Fitting a minibinder to a Vibrio substrate binding domain

How can a small protein hold on to a surface that is partly backbone, partly oily and partly charged? A strand edge offers hydrogen bonds only to a well-aligned partner, nonpolar side chains need a complementary shape, and charges are costly to shield from water. This site combined all three. The target was a substrate binding domain-containing protein from an unclassified Vibrio, and the binder was 68 residues long. All structures and binding outcomes here were computed, and none was checked by experiment.

Target sequence: DFSSPRIDLIEDQFDVAFRMGDLDDAGFVARKLMTVDMVTLASPSYVQQYGMPKHPKELAEHRTLTGSVTRWSYRKAENPNDHADVVVKGNLRCKNGRALVMGAQHGNGIIRVPLSYCAEEVELGQLIKVMPDWEIPSVPFSAIFHRDRYQPKRLRTFIDFIKQKFEDS

Starting binder: MDYNFSPNPTIFVIYDPERGAYNMYLFDGDPEEEGPSEENLVFRLEFADPEDLELVGEILKEFVKQAQ

Here is the predicted structure of the unmutated complex.
């Protein structure tokens, strides 16, 4: 049968793979194409009523709107070795990112979402960043190659085009 | 560290010299827990021409949005 590669062999035979997240495997090399920046936000009215959290541990006592994951991890912007983890209440849980943004806009709680979900709302001041000294580590999106494999010109041309497309945001 | 992402899906690209074309496969699942299989295959796309590259780039950008 010559119709297509067998699916169970794809991991050994791919020319390039694309995935989110860090790569921890010495058999592969990664070339970052972009990062996803997460932000922690609330409406000004929420902050006026419930206060501005200053440390991630305080989030356990705040109202939060979450997806399926309730353990939130942070690092201090000035000192990356200074980490904090917190389990938030998840007062409302919803897998829909637009619904989380809408809920937060109406003062219902704090969210942690990709900035891309709500850049306009942040620019208009409808959502503001909370805990600005605490960052969420960004997540890379990368092209993945087998280490030590020859890359023919056609592959390099394809990869160069993809890199340029991500650079032309 | 906790990100609001789906399981860690992966796109693989393989050149097929008999067809003179690339095949792009998207698998939905954690490749470290569930290797690629027909059960978790979301789509397969063949592409060869330079004009196809623009569409492929848009697919990759959309993949990033959905993987967030």
């Amino acid at each position: 049968d010559f119709s297509s590669p067998r699916i169970d062999l794809i991991e050994d035979q791919f020319d390039v793979a694309f995935r989110m997240g860090d790569l921890d495997d010495a058999g592969f090399v990664a070339r970052k194409l972009m990062t996803v920046d997460m932000v922690t936000l609330a409406s000004p009215s929420y902050v006026q009523q419930y206060g501005m959290p200053k440390h991630p541990k305080e989030l356990a006592e705040h109202r939060t709107l979450t997806g399926s994951v309730t353990r939130w991890s942070y690092r201090k912007a000035e000192n990356p070795n200074d980490h904090a983890d917190v389990v938030v209440k998840g007062n409302l849980r919803c897998k829909n990112g637009r619904a989380l943004v809408m809920g937060a806009q109406h003062g219902n709680g704090i969210i942690r979402v990709p900035l891309s979900y709500c850049a306009e709302e942040v620019e208009l001041g409808q959502l503001i960043k909370v805990m600005p000294d605490w960052e969420i580590p960004s997540v890379p999106f990368s092209a993945i190659f087998h280490r030590d494999r020859y890359q023919p010109k056609r592959l390099r041309t394809f990869i160069d085009f993809i890199k340029q497309k991500f650079e032309d945001s | 560290m906790d990100y609001n992402f789906s399981p860690n899906p992966t796109i693989f690209v393989i050149y097929d010299p008999e067809r003179g074309a690339y095949n792009m496969y998207l698998f939905d699942g954690d490749p470290e827990e569930e290797g690629p299989s027909e059960e978790n295959l979301v789509f397969r796309l063949e592409f060869a021409d330079p004009e196809d590259l623009e569409l492929v780039g848009e697919i990759l950008k959309e993949f990033v949005k959905q993987a967030q």

In the starting model, the binder's first strand paired with the target's strand from D15 to F18. Its sheet covered target I7 and I10, while its helix lay along target F158, F161, I162, K165 and F166. Each step mutated the current lead, initially this design, and was compared with it.

Step 1, Y22W+F27M+L60F, was predicted to weaken binding. In the binder's second strand, Y22 had met target R154 and the L155 backbone, and F27 had covered target I7 and I10; neither replacement kept a stable contact. Binder L60, in the helix, had nestled among target F18, I162 and F166, whereas phenylalanine only grazed target F158. The binder adopted a different pose, and no single mutation could be blamed.

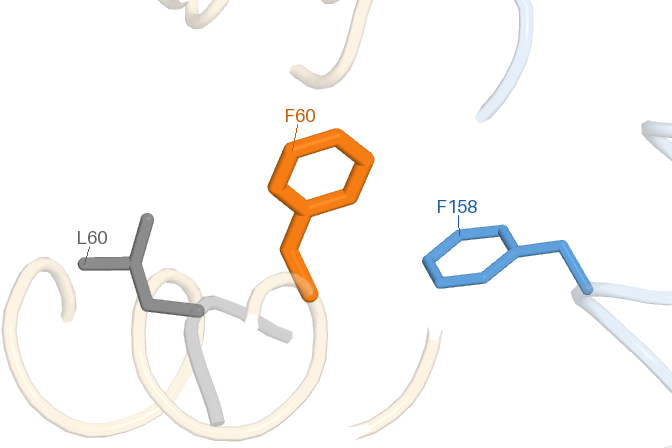
L60F near target F158, with the old binder laid onto the new pose, the old side chain gray, the new one orange and target residues blue. Dashes in these pictures mark polar contacts in a single prediction; some don't hold up in repeat predictions, and the text doesn't count them.

Step 2, K61Y, ranked worse. This helix lysine had lain against target K165 and F166 and hydrogen-bonded to the K165 backbone. Tyrosine touched target S169 instead, the pose shifted, and binder E54 lost its salt bridge to target K165. The ring apparently suited this spot less well than a flexible chain.

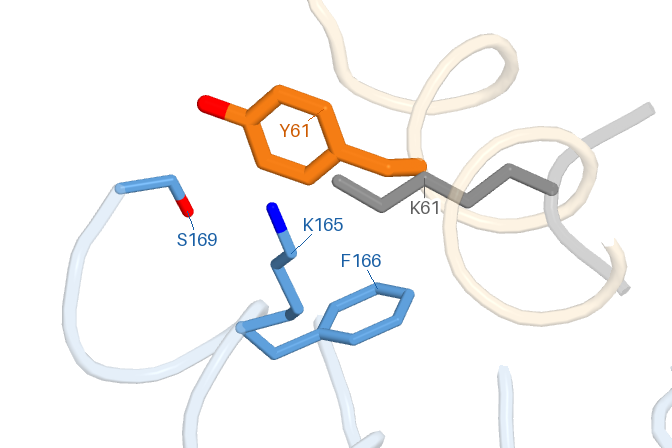
K61Y with target K165, F166 and S169.

Step 3, L53P, brought a large predicted loss. The binder's helix leucine had touched target F158 and F161, and proline kept only F161. Binder Y22 also lost its backbone partner, target L155. Proline has a short reach and no amide hydrogen, so it probably covered less of the aromatic patch and may have strained the helix.

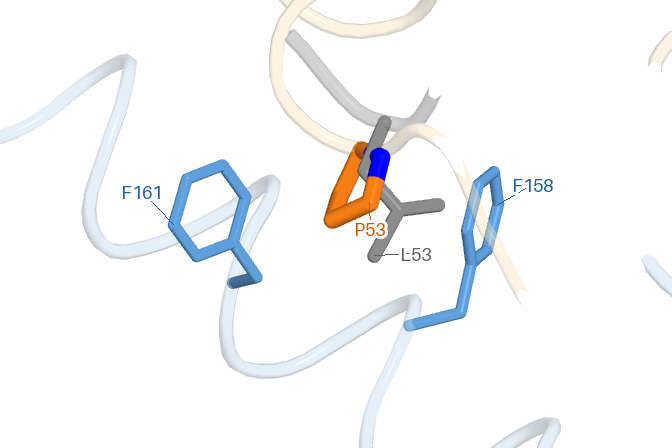
L53P with target F158 and F161.

Step 4, N8Q+R44H+V64Y, was predicted to be harmful. Binder loop position 8 and third-strand position 44 were marginal to the interface before and after. In the helix, tyrosine kept valine's contacts with target M34, F141 and F166 and added V36, but binder K61 lost its hydrogen bond to target K165. Crowding by the ring was one possible cause, though the mutations were not separated.

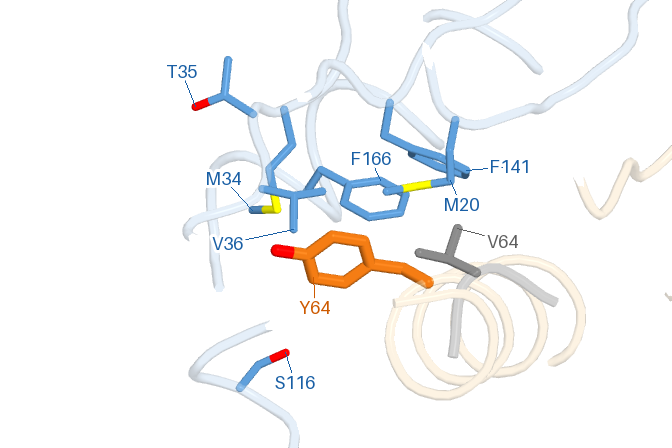
V64Y among target M34, V36, F141 and F166.

Step 5, G57Y, was predicted to strengthen binding. Glycine in the binder's helix had only skimmed target I162 and K165, while tyrosine rested against target K165 and F166. The ring plausibly filled an empty space, and replacing glycine may also have steadied the helix. Binder R44 gained a hydrogen bond to target S4, although binder E58 and K61 gave up polar links to target K165. This design became the current lead.

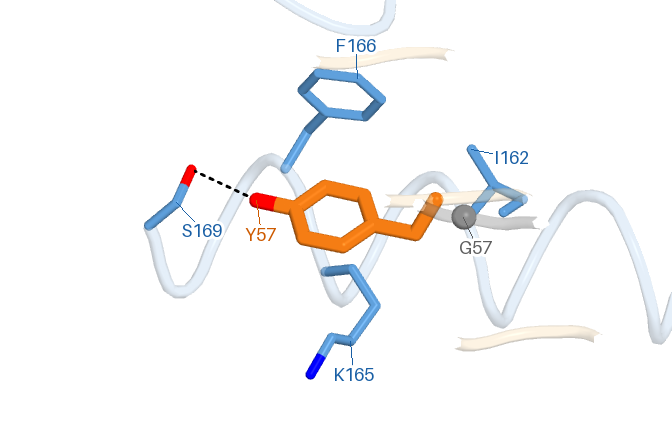
G57Y with target I162, K165, F166 and S169.

Step 6, P9E+I11Y+P36M, gave a predicted loss. Binder loop position 9 stayed peripheral, and first-strand position 11 kept its backbone pairing with target F18. Loop position 36 traded target E11 for Q13. The pose shifted, drawing binder Y15 and Y22 off target R154. Removing the prolines may have loosened the loops, but their effect could not be told from the tyrosine's.

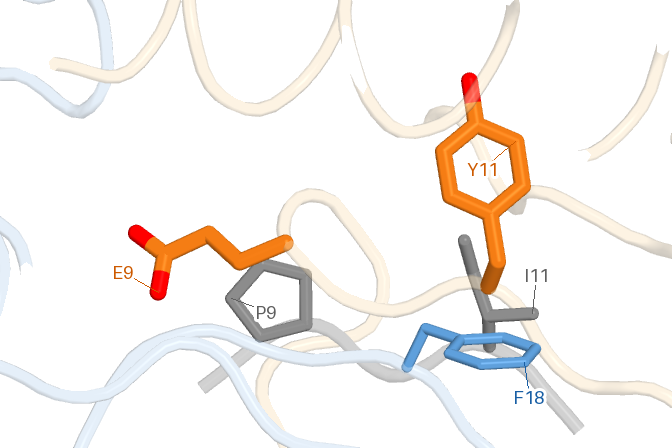
I11Y and P9E with target F18.

Step 7, Y25L, left predicted binding about the same. Leucine in the binder's second strand kept the contact with target I10 and added P5, while binder F27 slipped off I10. A nonpolar side chain seemed sufficient at position 25. The lead kept its tyrosine.

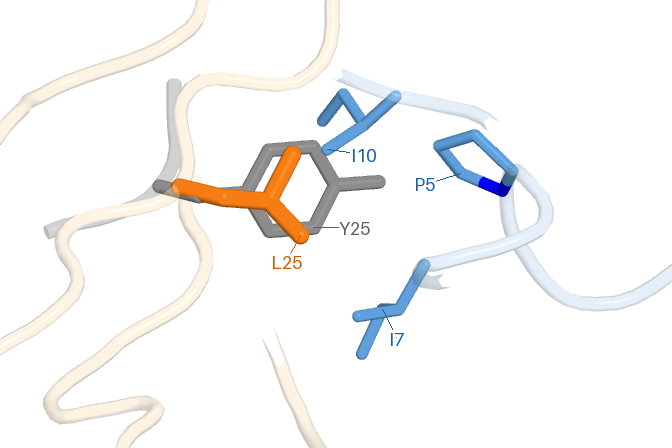
Y25L with target P5, I7 and I10.

Step 8, E32A, was predicted to be harmless and was not adopted. Neither side chain at this binder loop position engaged the target consistently. The bond from binder R44 to target S4 vanished, suggesting that it mattered little.

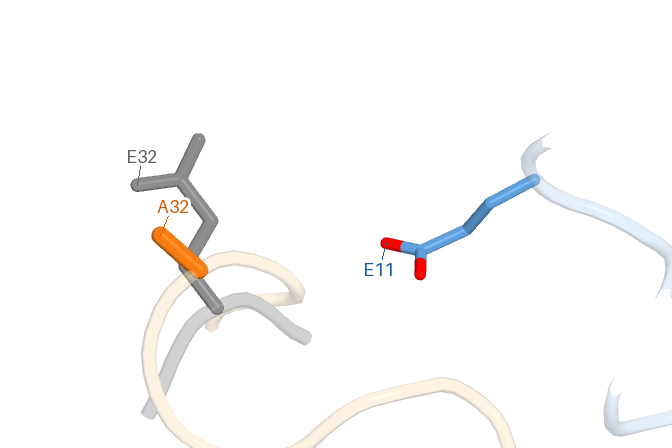
E32A with target E11.

Step 9, T10L, ranked level with the lead, which stayed in place. Threonine in the binder's first strand had brushed target A17, F18 and R19. Leucine leaned more fully on R19, whose charged tip sits on a nonpolar stem, but the added contact brought no evident benefit.

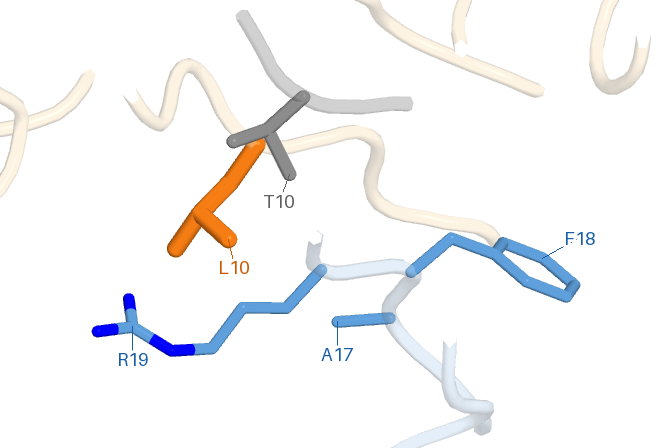
T10L with target A17, F18 and R19.

Step 10, N23D+R44D+Y57A, ranked worse. Binder position 23, in the second strand, stayed clear of the target, and aspartate at 44 lost the bond to target S4. Alanine at helix position 57 still touched target K165 but no longer F166. Since the S4 bond had seemed dispensable, losing the ring was a likely cause, though the added negative charges could have contributed.

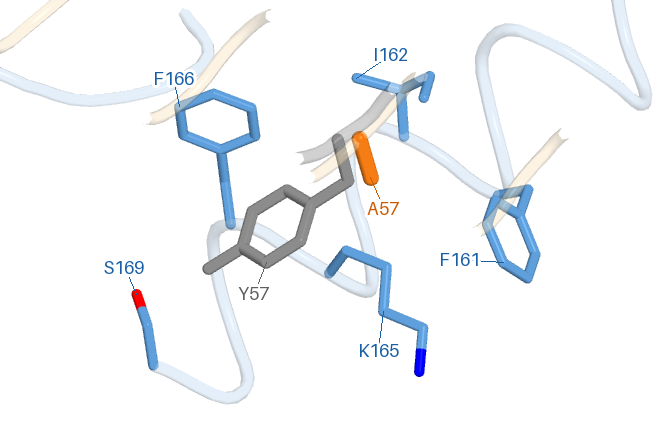
Y57A with target I162, K165 and F166.

Step 11, E38Q, made no clear difference to predicted binding and was set aside. Glutamine lay against target I7 just as this binder loop's glutamate had, so the charge appeared unnecessary.

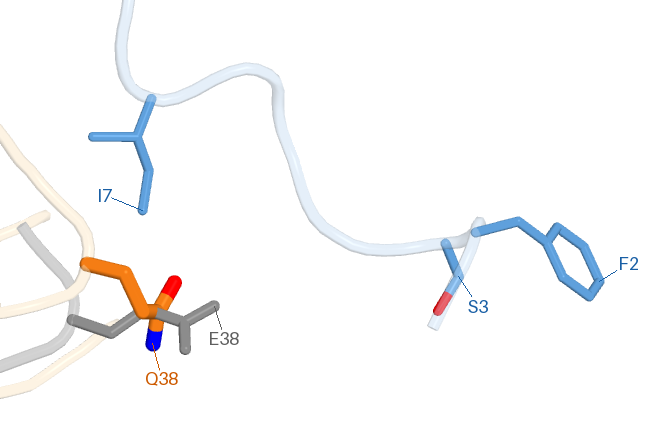
E38Q with target F2, S3 and I7.

Step 12, P7E+P9A+L53W, produced a predicted gain. Binder loop residue 7, previously just within reach of target S68, now made a backbone hydrogen bond to target R19, while position 9 remained marginal. In the helix, tryptophan kept target F158 and F161 and extended to T157. Broader coverage of that patch would fit the earlier loss with proline, but the loop changes could equally have helped. All three mutations entered the current lead.

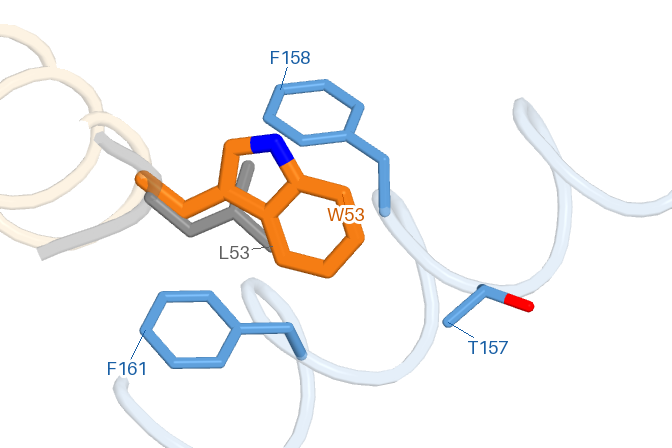
L53W with target T157, F158 and F161.

Step 13, A9V+S37N+A67V, was predicted to weaken binding. All three sat in binder loops. Positions 9 and 37 still made only glancing contact, and valine at 67 settled against target M20. Elsewhere, a backbone hydrogen bond that the lead made between binder N4 and target K95 disappeared. These small changes did not clearly explain the result.

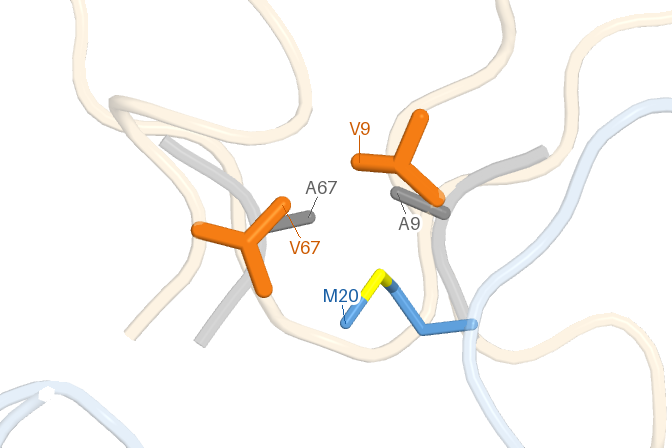
A9V and A67V with target M20.

Step 14, E38L, was predicted to be harmful. The binder's loop glutamate had touched target I7, but leucine found no lasting partner and the binder took a different pose. Given that glutamine had been tolerated, this position seemed to prefer a long side chain with a polar tip, even beside a nonpolar residue.

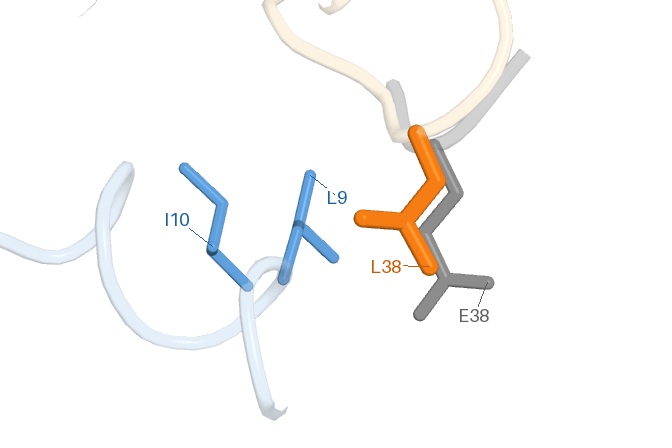
E38L with target L9 and I10, the old binder laid onto the new pose.

Step 15, Y3R+N4Q+T10V, ranked about the same and was not kept. In the binder's opening loop, Y3 had touched target K95, and N4 had hydrogen-bonded to it and touched target N96. Both replacements let go, while valine in the first strand met target R19. Unless the effects cancelled, this loop contributed little.

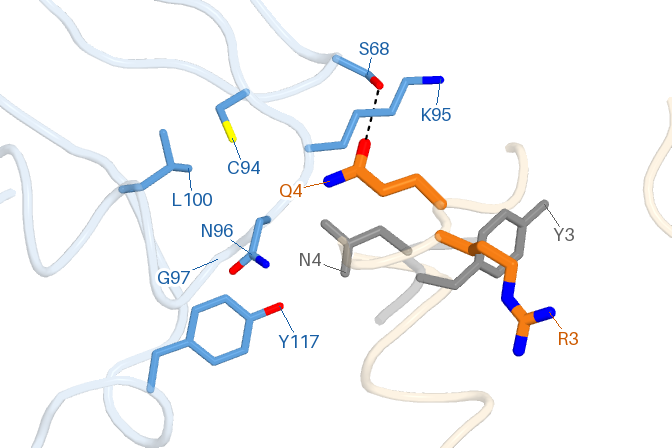
N4Q and Y3R with target C94, K95 and N96.

Step 16, F27Y, was predicted to be harmless, and the lead stood. The ring in the binder's second strand still covered target I7 and I10, so there was apparently room for a hydroxyl but no reward for it.

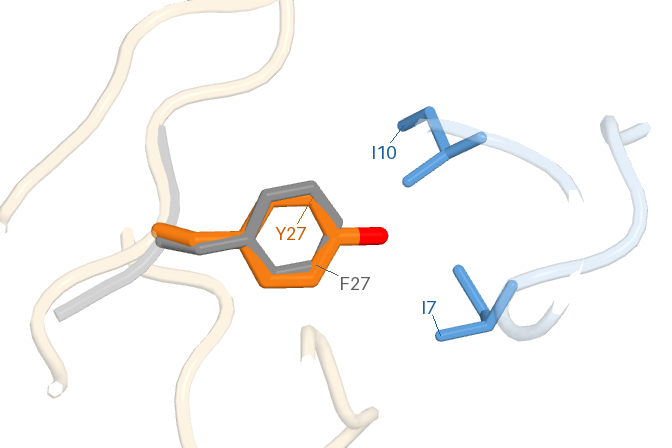
F27Y with target I7 and I10.

Step 17, G29D, brought neither a predicted gain nor a loss and was dropped. This binder loop position stayed away from the target, which probably left the new charge in water.

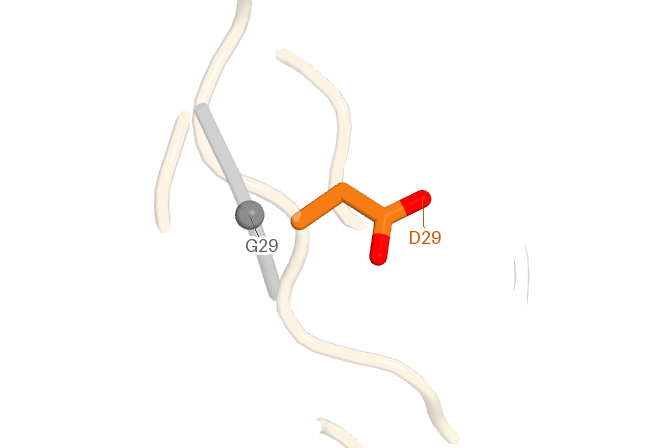
G29D, with no target residue near enough to be drawn.

Step 18, F27G+E38D+E54S, ranked worse. Binder strand position 27 lost target I7 and I10, the shortened loop residue 38 lost I7, and helix position 54 exchanged its salt bridge with target K165 for a light touch on F161. Stripping contacts from both ends of the site plausibly caused the decline, although each mutation's share was unknown.

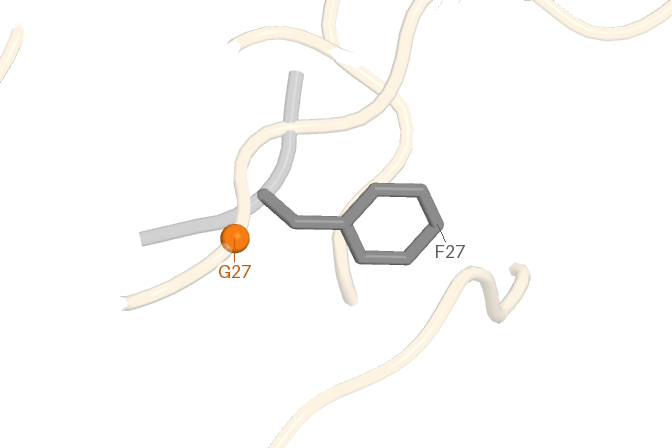
F27G, with the old binder laid onto the new pose and no target residue near enough to be drawn.

Step 19, Y3F, left the ranking essentially unchanged and was not adopted. Without its hydroxyl, this binder loop residue no longer met target K95, and binder N4 lost its backbone bond there. Again, those contacts looked optional.

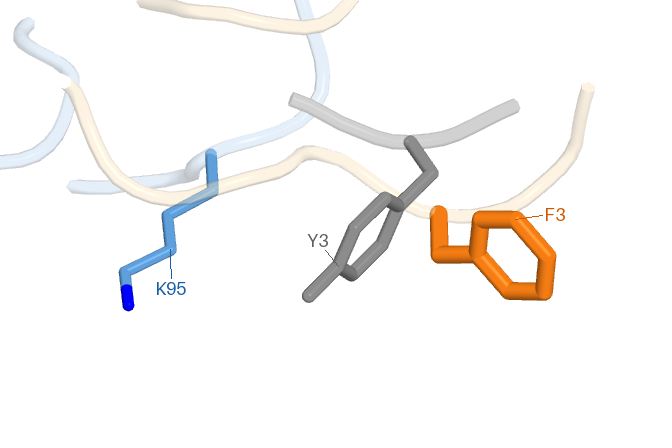
Y3F with target K95.

The best design overall came from step 12. It carried P7E+P9A+L53W+G57Y, ranked better than the start, and had a confidently predicted interface.

Final binder: MDYNFSENATIFVIYDPERGAYNMYLFDGDPEEEGPSEENLVFRLEFADPEDWELVYEILKEFVKQAQ

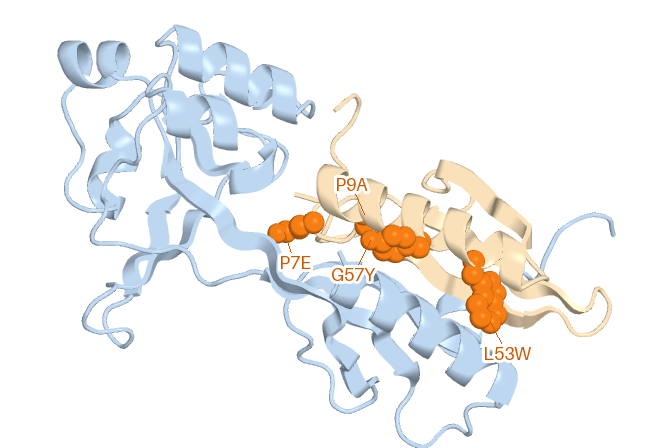
The whole final complex, with the target pale blue, the binder pale orange and side chains that differ from the start as orange spheres.

What, then, did this target want? The predictions favored a binder strand paired through I11 and V13 with target D15 to F18, beside a helix that covered the nonpolar patch. The clearest gain was tyrosine at binder position 57, against target K165 and F166. Position 53 appeared to suit a large hydrophobic side chain over target F158 and F161, though tryptophan was never tested alone. The best model also kept aliphatic residues at binder positions 60 and 64, glutamate at 54 facing target K165, and tyrosines at 15 and 22 against target R154.

Around target I7 and I10, the predictions favored an aromatic ring at binder position 27, tyrosine or leucine at 25, and glutamate or glutamine at 38. Binder positions 3, 10, 29 and 32 tolerated the changes tried. The predictions argued against proline at 53, tyrosine at 61 and leucine at 38, and more tentatively against rings at 60 and 64 or trimming the side chains at 27 and 57. Added bulk seemed to pay where it filled a gap while leaving the pose intact.